# Designing a minibinder against a DUF5348 domain

The target is a DUF5348 domain-containing protein from Thermoproteaceae. The binder covers a surface of strands and neighboring loops, where exposed tryptophans and tyrosines lie among charged side chains.

Target sequence: MRIKLIRAEGGWGYYALPSSPDNPYRPIEVVVRAGDRLYRLETWAYYEDGAWAIALPLNAEEVELIYLR

Starting sequence of the 90-residue binder: QSIEEIKRNVSDYLDRLDRALGEEAETTTVTFTIDGEEKTRTLREALEIVREELERMEGSEESIGSFFRLFPQFLTAAQQLLRERERRQQ

In silico complex, binder last:
Amino acid sequence: MRIKLIRAEGGWGYYALPSSPDNPYRPIEVVVRAGDRLYRLETWAYYEDGAWAIALPLNAEEVELIYLR
Amino acid sequence: QSIEEIKRNVSDYLDRLDRALGEEAETTTVTFTIDGEEKTRTLREALEIVREELERMEGSEESIGSFFRLFPQFLTAAQQLLRERERRQQ
Repeated sequence: MRIKLIRAEGGWGYYALPSSPDNPYRPIEVVVRAGDRLYRLETWAYYEDGAWAIALPLNAEEVELIYLR
Repeated sequence: QSIEEIKRNVSDYLDRLDRALGEEAETTTVTFTIDGEEKTRTLREALEIVREELERMEGSEESIGSFFRLFPQFLTAAQQLLRERERRQQ
């Protein structure tokens, strides 16, 4: 599933999720692919401007969401 | 989710992180952006800044978003320190 960048700041990109996560406002594990690189990290999902978002340490316009738990 | 629940969840996480970071937080630094200005602080100082910003957080989407754009900057640095420490202990 592909998710799109909605904001970038300070080397961080904020990406819109397609739906509410199971554990909003708690630590979640995320795996995304940007190009040929995979990123696995712990982040937080938050709600802003009509969408759920996650913060990632990258700013590609679009990434593939592989896993979110 | 209410603003009170969000603040409690973050606060609980920060307390666990604070206990895990230990003395190395006094000498490890992080550079982060807040209110459009870049700052460099120790992880200990950054944790206190995050706590202060959490206390100021209100129930508006804008206030919550502002906090959660700051928070990952601190988390990444703190998690990096913890991973490096675990590697040294193996």

The binder meets this surface mainly through helices 1 and 4. Each mutant makes one substitution in the best design so far and is compared with it. All structures and binding effects here come from computation, not measurement.

## 1. Position 65

Q: Is predicted binding lost with G to A at position 65?

A: Yes, it declines. The binder's G65, in helix 4, only grazes target Y46. The alanine mutant cannot be placed reliably on the target. There may be no room for a methyl group here, and glycine stays.

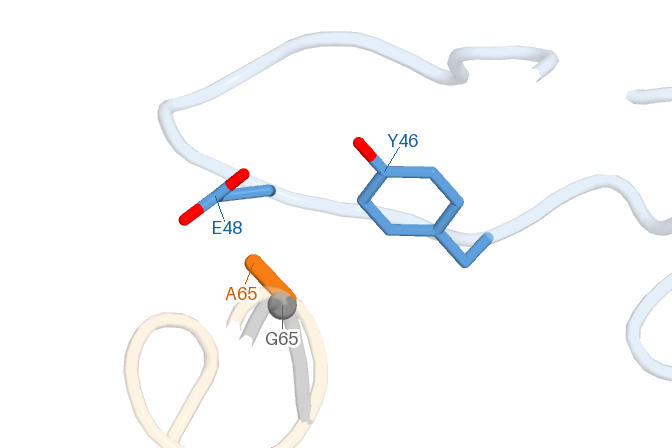
G to A at position 65 near target Y46 and E48, overlaid on the earlier pose, with the old side chain gray, the new one orange and target residues blue. Only one of the repeated predictions is pictured each time, with dashes for its possible hydrogen bonds; the text counts only contacts that most of the models share.

## 2. Position 1

Q: What is the call on Q to M at position 1: keep, cut or indifferent?

A: Cut; modelled binding worsens. At the binder's N-terminus, Q1 hydrogen-bonds to the backbone of target P24 and rests against Y25. Methionine cannot donate that bond, which may matter, though the mutant yields no dependable pose to check.

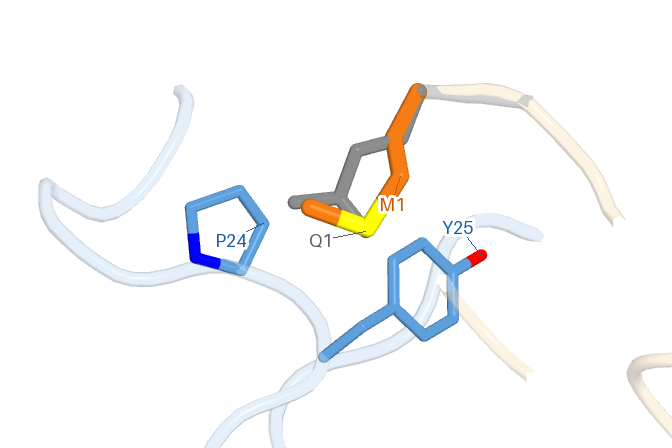
Q to M at position 1 near target P24 and Y25, overlaid on the earlier pose.

## 3. Position 9

Q: Should N to Q at position 9 go into affinity maturation?

A: It is optional; predicted binding seems unaffected. In helix 1, N9 hydrogen-bonds to target R26 and the Y25 backbone. The longer glutamine gives up both bonds and leans on Y25. Binder S2 also gains contact with Y25, while I64 and F68 lose it. These changes may cancel, and asparagine is retained.

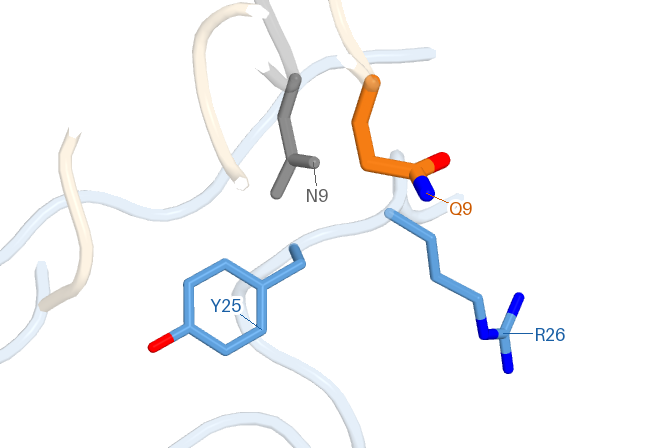
N to Q at position 9, with target Y25 and R26.

## 4. Position 76

Q: Would the mutant with T to F at position 76 outcompete the best design so far?

A: Plausibly yes, by a wide predicted margin. In helix 4, T76 touches only target W12. Phenylalanine keeps that contact and reaches L41 and P57, so its broad ring probably covers a hydrophobic patch that threonine leaves open. This becomes the best design so far.

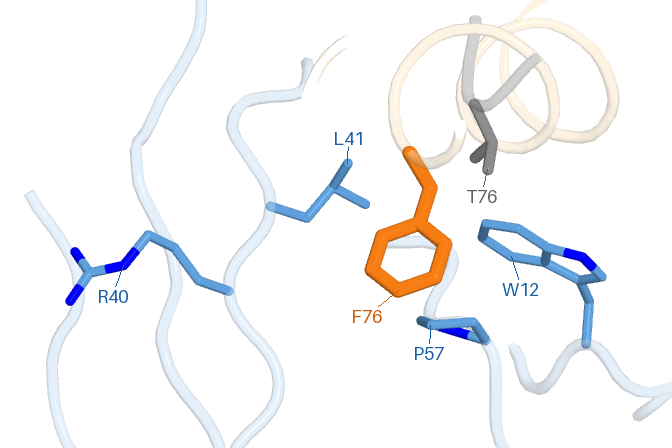
T to F at position 76, with target W12, L41 and P57.

## 5. Position 79

Q: Is predicted binding lost with Q to M at position 79?

A: Yes, it falls sharply. The binder's Q79, farther along helix 4, hydrogen-bonds to the backbone of target E42. Methionine has no amide to do so, and no trustworthy complex emerges. A polar side chain may suit this spot better, and glutamine stays.

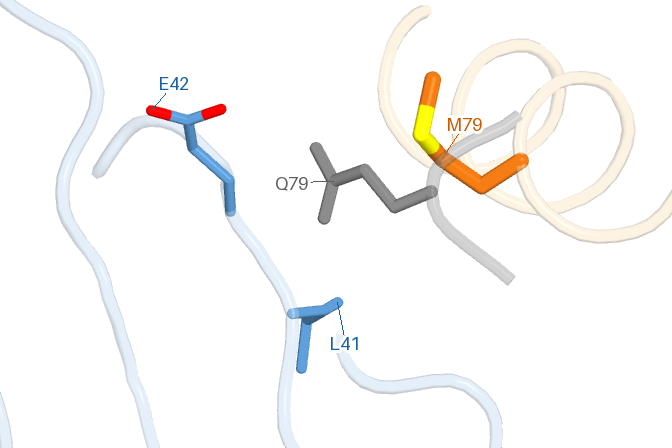
Q to M at position 79, with target L41 and E42.

## 6. Position 13

Q: Keep, cut or indifferent on Y to I at position 13?

A: Cut; computed binding worsens. From helix 1, Y13 lies against target P27, E42 and W44 and hydrogen-bonds to E42. Isoleucine, shorter and lacking a hydroxyl, reaches only P27. New contacts from binder T33 and G36 to target E9 apparently fail to compensate.

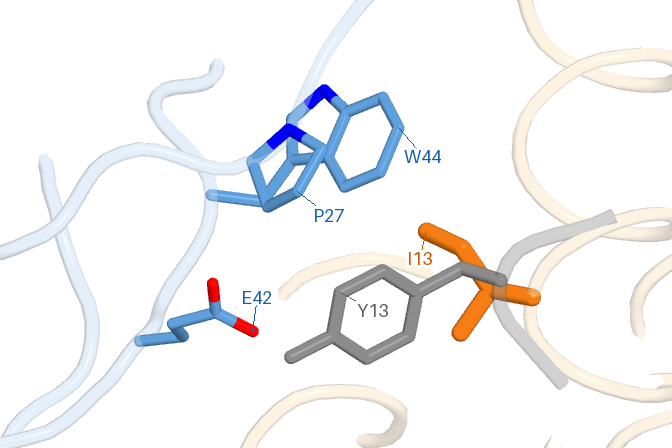
Y to I at position 13, with target P27, E42 and W44.

## 7. Position 61

Q: Should E to T at position 61 go into affinity maturation?

A: No; it seems to undermine predicted binding severely. In helix 4, E61 sits against target Y47 and hydrogen-bonds to the D49 backbone, despite their like charges. Threonine loses the bond and hardly reaches Y47. Those contacts probably outweigh any repulsion.

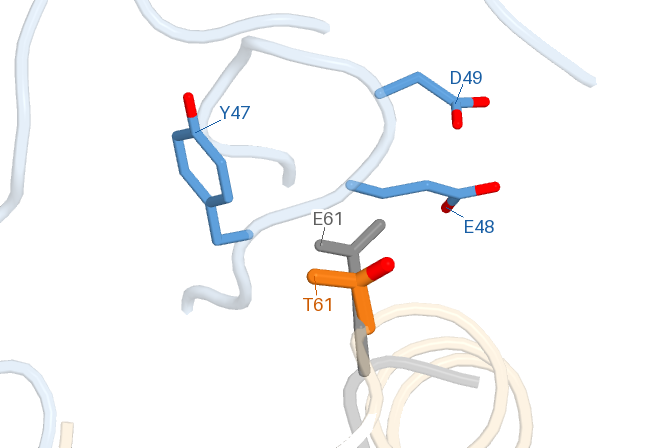
E to T at position 61, with target Y47 and D49.

## 8. Position 69

Q: Would the mutant with R to Q at position 69 outcompete the best design so far?

A: No, it is predicted to lose badly. The binder's R69, in helix 4, lies along target R7 and Y14 and forms a salt bridge with E48. Neutral glutamine cannot make that bridge, a possible cause, although the mutant's pose is too uncertain to say.

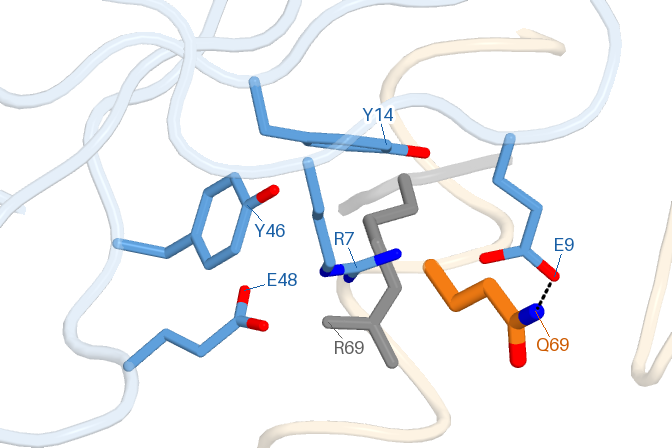
R to Q at position 69, with target R7, Y14 and E48.

## 9. Position 76

Q: Is predicted binding lost with F to I at position 76?

A: Yes, it drops steeply. Isoleucine touches the same target residues as phenylalanine, W12, L41 and P57, so the contacts alone do not explain the result. A flat ring may fit them better than a branched chain.

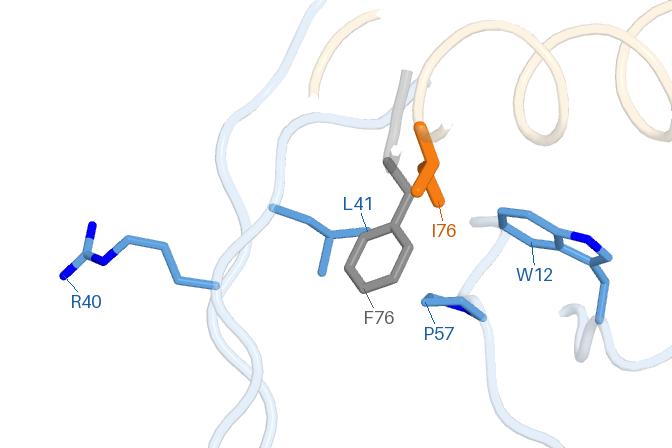
F to I at position 76, with target W12, L41 and P57.

## 10. Position 76

Q: What is the call on F to M at position 76?

A: Cut; modelled binding worsens greatly. Methionine retains target W12 and P57 but loses L41. It is hydrophobic, but its slim, flexible chain probably covers the patch less well than a rigid ring.

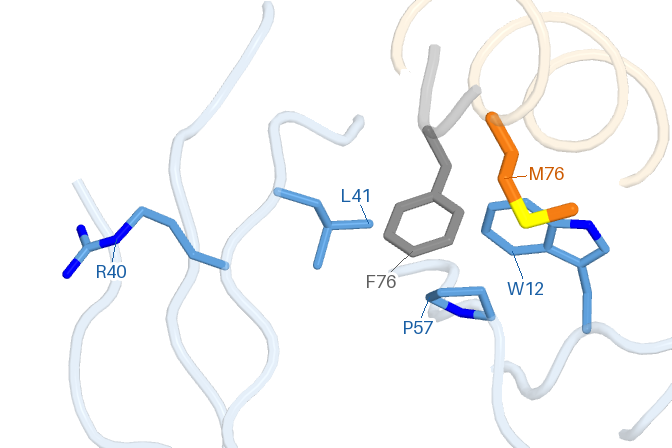
F to M at position 76, with target W12, L41 and P57.

## 11. Position 75

Q: Should L to V at position 75 go into affinity maturation?

A: Yes; it seems to boost predicted binding. In helix 4, L75 only brushes target E42, T43 and W44, whereas the smaller valine settles against W44, perhaps allowing a closer fit.

Elsewhere, binder E5 gains a salt bridge to target R26, and binder T33 and G36 reach target E9. Binder V10 leaves target W44, and binder N9 and Q79 lose their bonds to the target backbone. With so much moving, the cause is uncertain. Valine is carried forward.

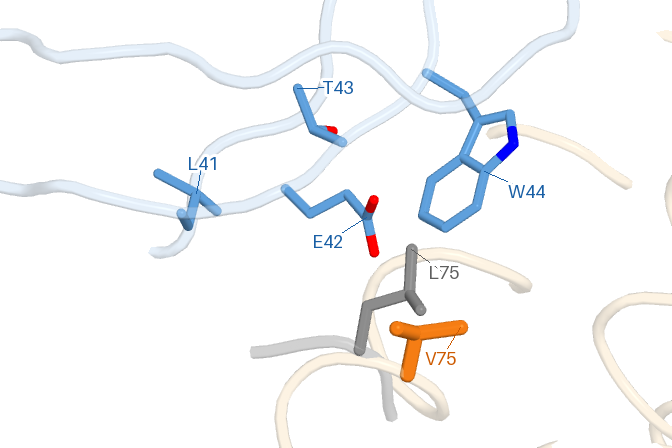
L to V at position 75, with target E42, T43 and W44.

## 12. Position 69

Q: Would the mutant with R to V at position 69 outcompete the best design so far?

A: No, it is expected to fall far behind. Valine keeps the packing and backbone hydrogen bond that arginine now makes with target Y14, but loses R7, Y46 and the E48 salt bridge. Together with the glutamine result, this suggests that arginine's reach and charge both help.

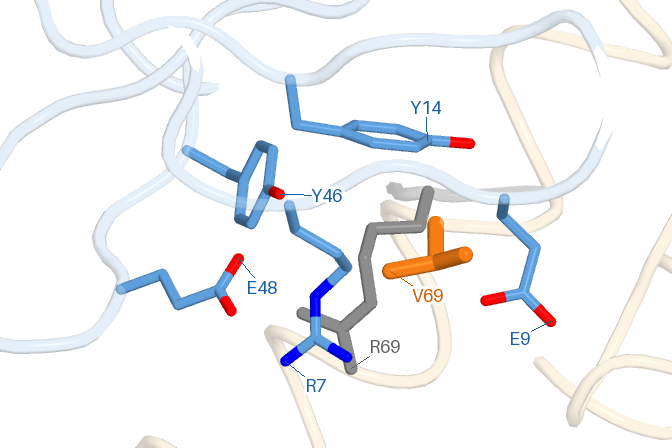
R to V at position 69, with target R7, Y14, Y46 and E48.

## 13. Position 9

Q: Is predicted binding lost with N to W at position 9?

A: No, it is gained. In the best design so far, N9 merely skims target R26. Tryptophan lies against both Y25 and R26, and a large ring suits aromatic and arginine neighbors. This apparently outweighs losing binder Q1's bond to target P24 and binder E5's salt bridge to R26. Tryptophan is carried forward.

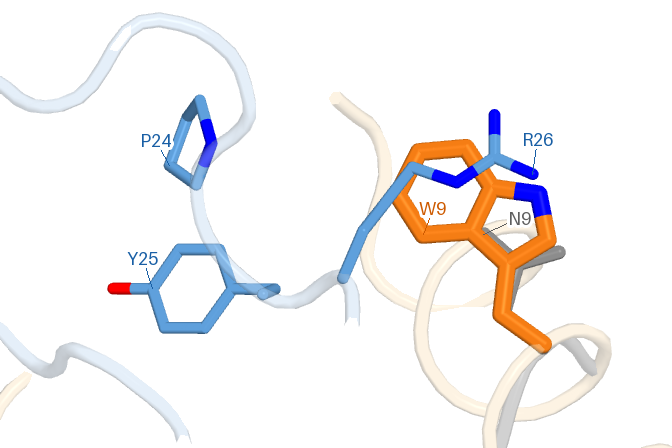
N to W at position 9, with target Y25 and R26.

## 14. Position 61

Q: Keep, cut or indifferent on E to V at position 61?

A: Cut; computed binding worsens. Valine keeps contact with target Y47 and removes the like-charge pairing but, as with threonine, the bond to the D49 backbone disappears. Binder F68 also loses target Y46. Packing alone seems insufficient here.

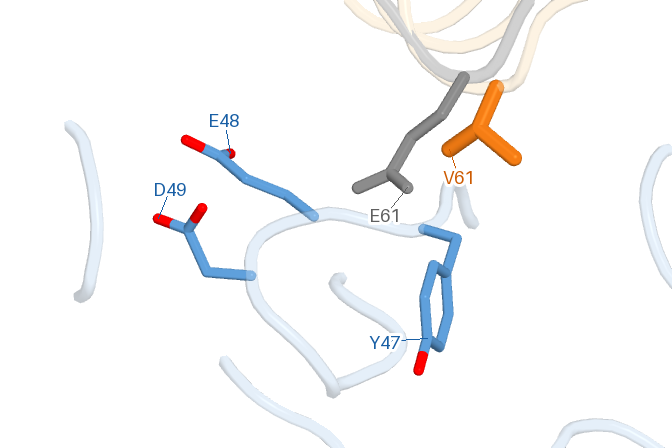
E to V at position 61, with target Y47 and D49.

## 15. Position 68

Q: Should F to M at position 68 go into affinity maturation?

A: No; predicted binding suffers heavily. From helix 4, F68 spans target Y25, W44 and Y46. Methionine misses Y25, and binder E61 loses its bond to target D49. The ring probably ties this aromatic cluster together better than a thin chain can.

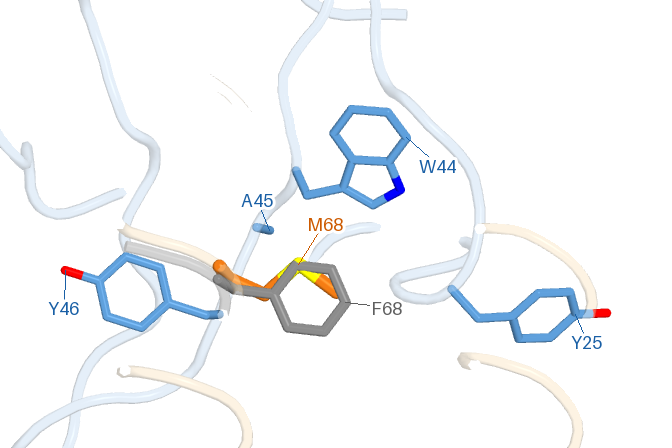
F to M at position 68, with target Y25, W44 and Y46.

## 16. Position 76

Q: Would the mutant with F to V at position 76 outcompete the best design so far?

A: No, it is predicted to lose by a long way. The mutant finds no convincing placement. Valine is about the size of the original threonine and is probably too small to span target W12, L41 and P57.

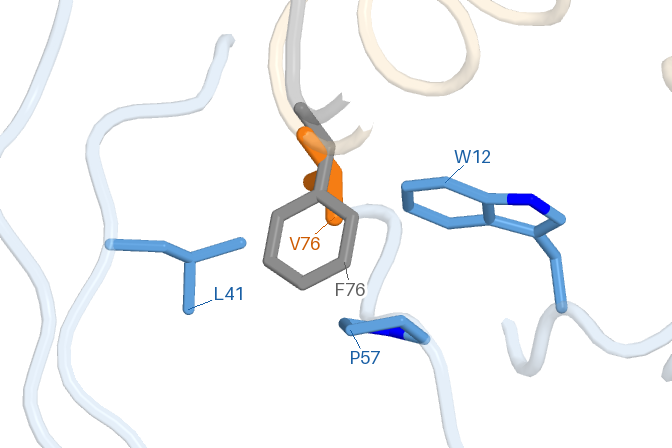
F to V at position 76, with target W12, L41 and P57.

## 17. Position 76

Q: Is predicted binding lost with F to L at position 76?

A: Yes, it declines markedly. The binder shifts, and leucine meets target W12 and W44, leaving L41 and P57. Binder Y13 also loses target P27 and E42. The phenyl ring may help hold the whole binder in position.

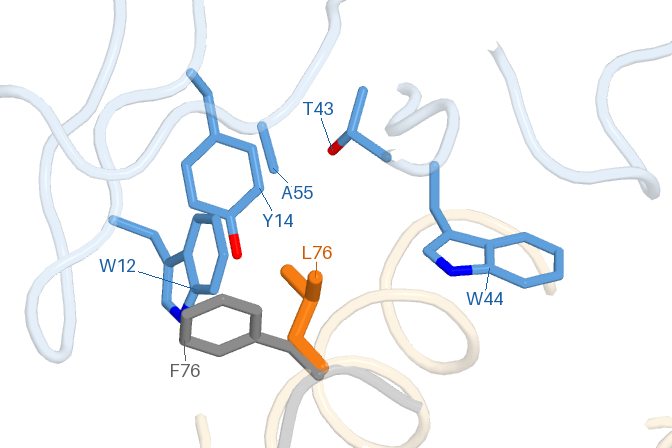
F to L at position 76, with target W12 and W44 and the old binder overlaid on the new pose.

## What this target wants from a binder

The best design overall combines T to F at position 76, L to V at position 75 and N to W at position 9. It is predicted to bind far better than the start, with a confidently modelled interface.

Final sequence: QSIEEIKRWVSDYLDRLDRALGEEAETTTVTFTIDGEEKTRTLREALEIVREELERMEGSEESIGSFFRLFPQFVFAAQQLLRERERRQQ

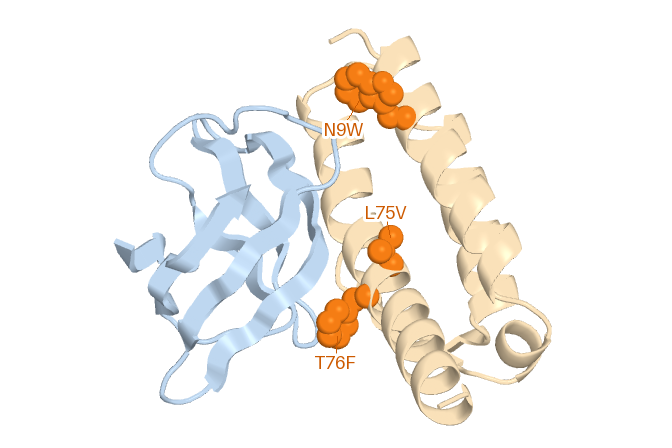
The final complex, with the target pale blue, the binder pale orange and side chains that differ from the start as orange spheres.

The predictions favor aromatic side chains at four binder positions: F76 over target W12, L41 and P57; F68 among Y25, W44 and Y46; Y13 across P27, E42 and W44; and W9 against Y25 and R26. At position 75, they prefer a compact valine beside target W44.

Around this core, they favor long polar side chains: binder R69 for the salt bridge to target E48, and binder E61 for the bond to the target's D49 backbone. They also support keeping binder G65, Q1 and Q79, though for less certain reasons.

They argue against swapping the rings at 13, 68 and 76 for non-aromatic hydrophobes, and against shortening R69 or E61 merely to remove a nearby like charge.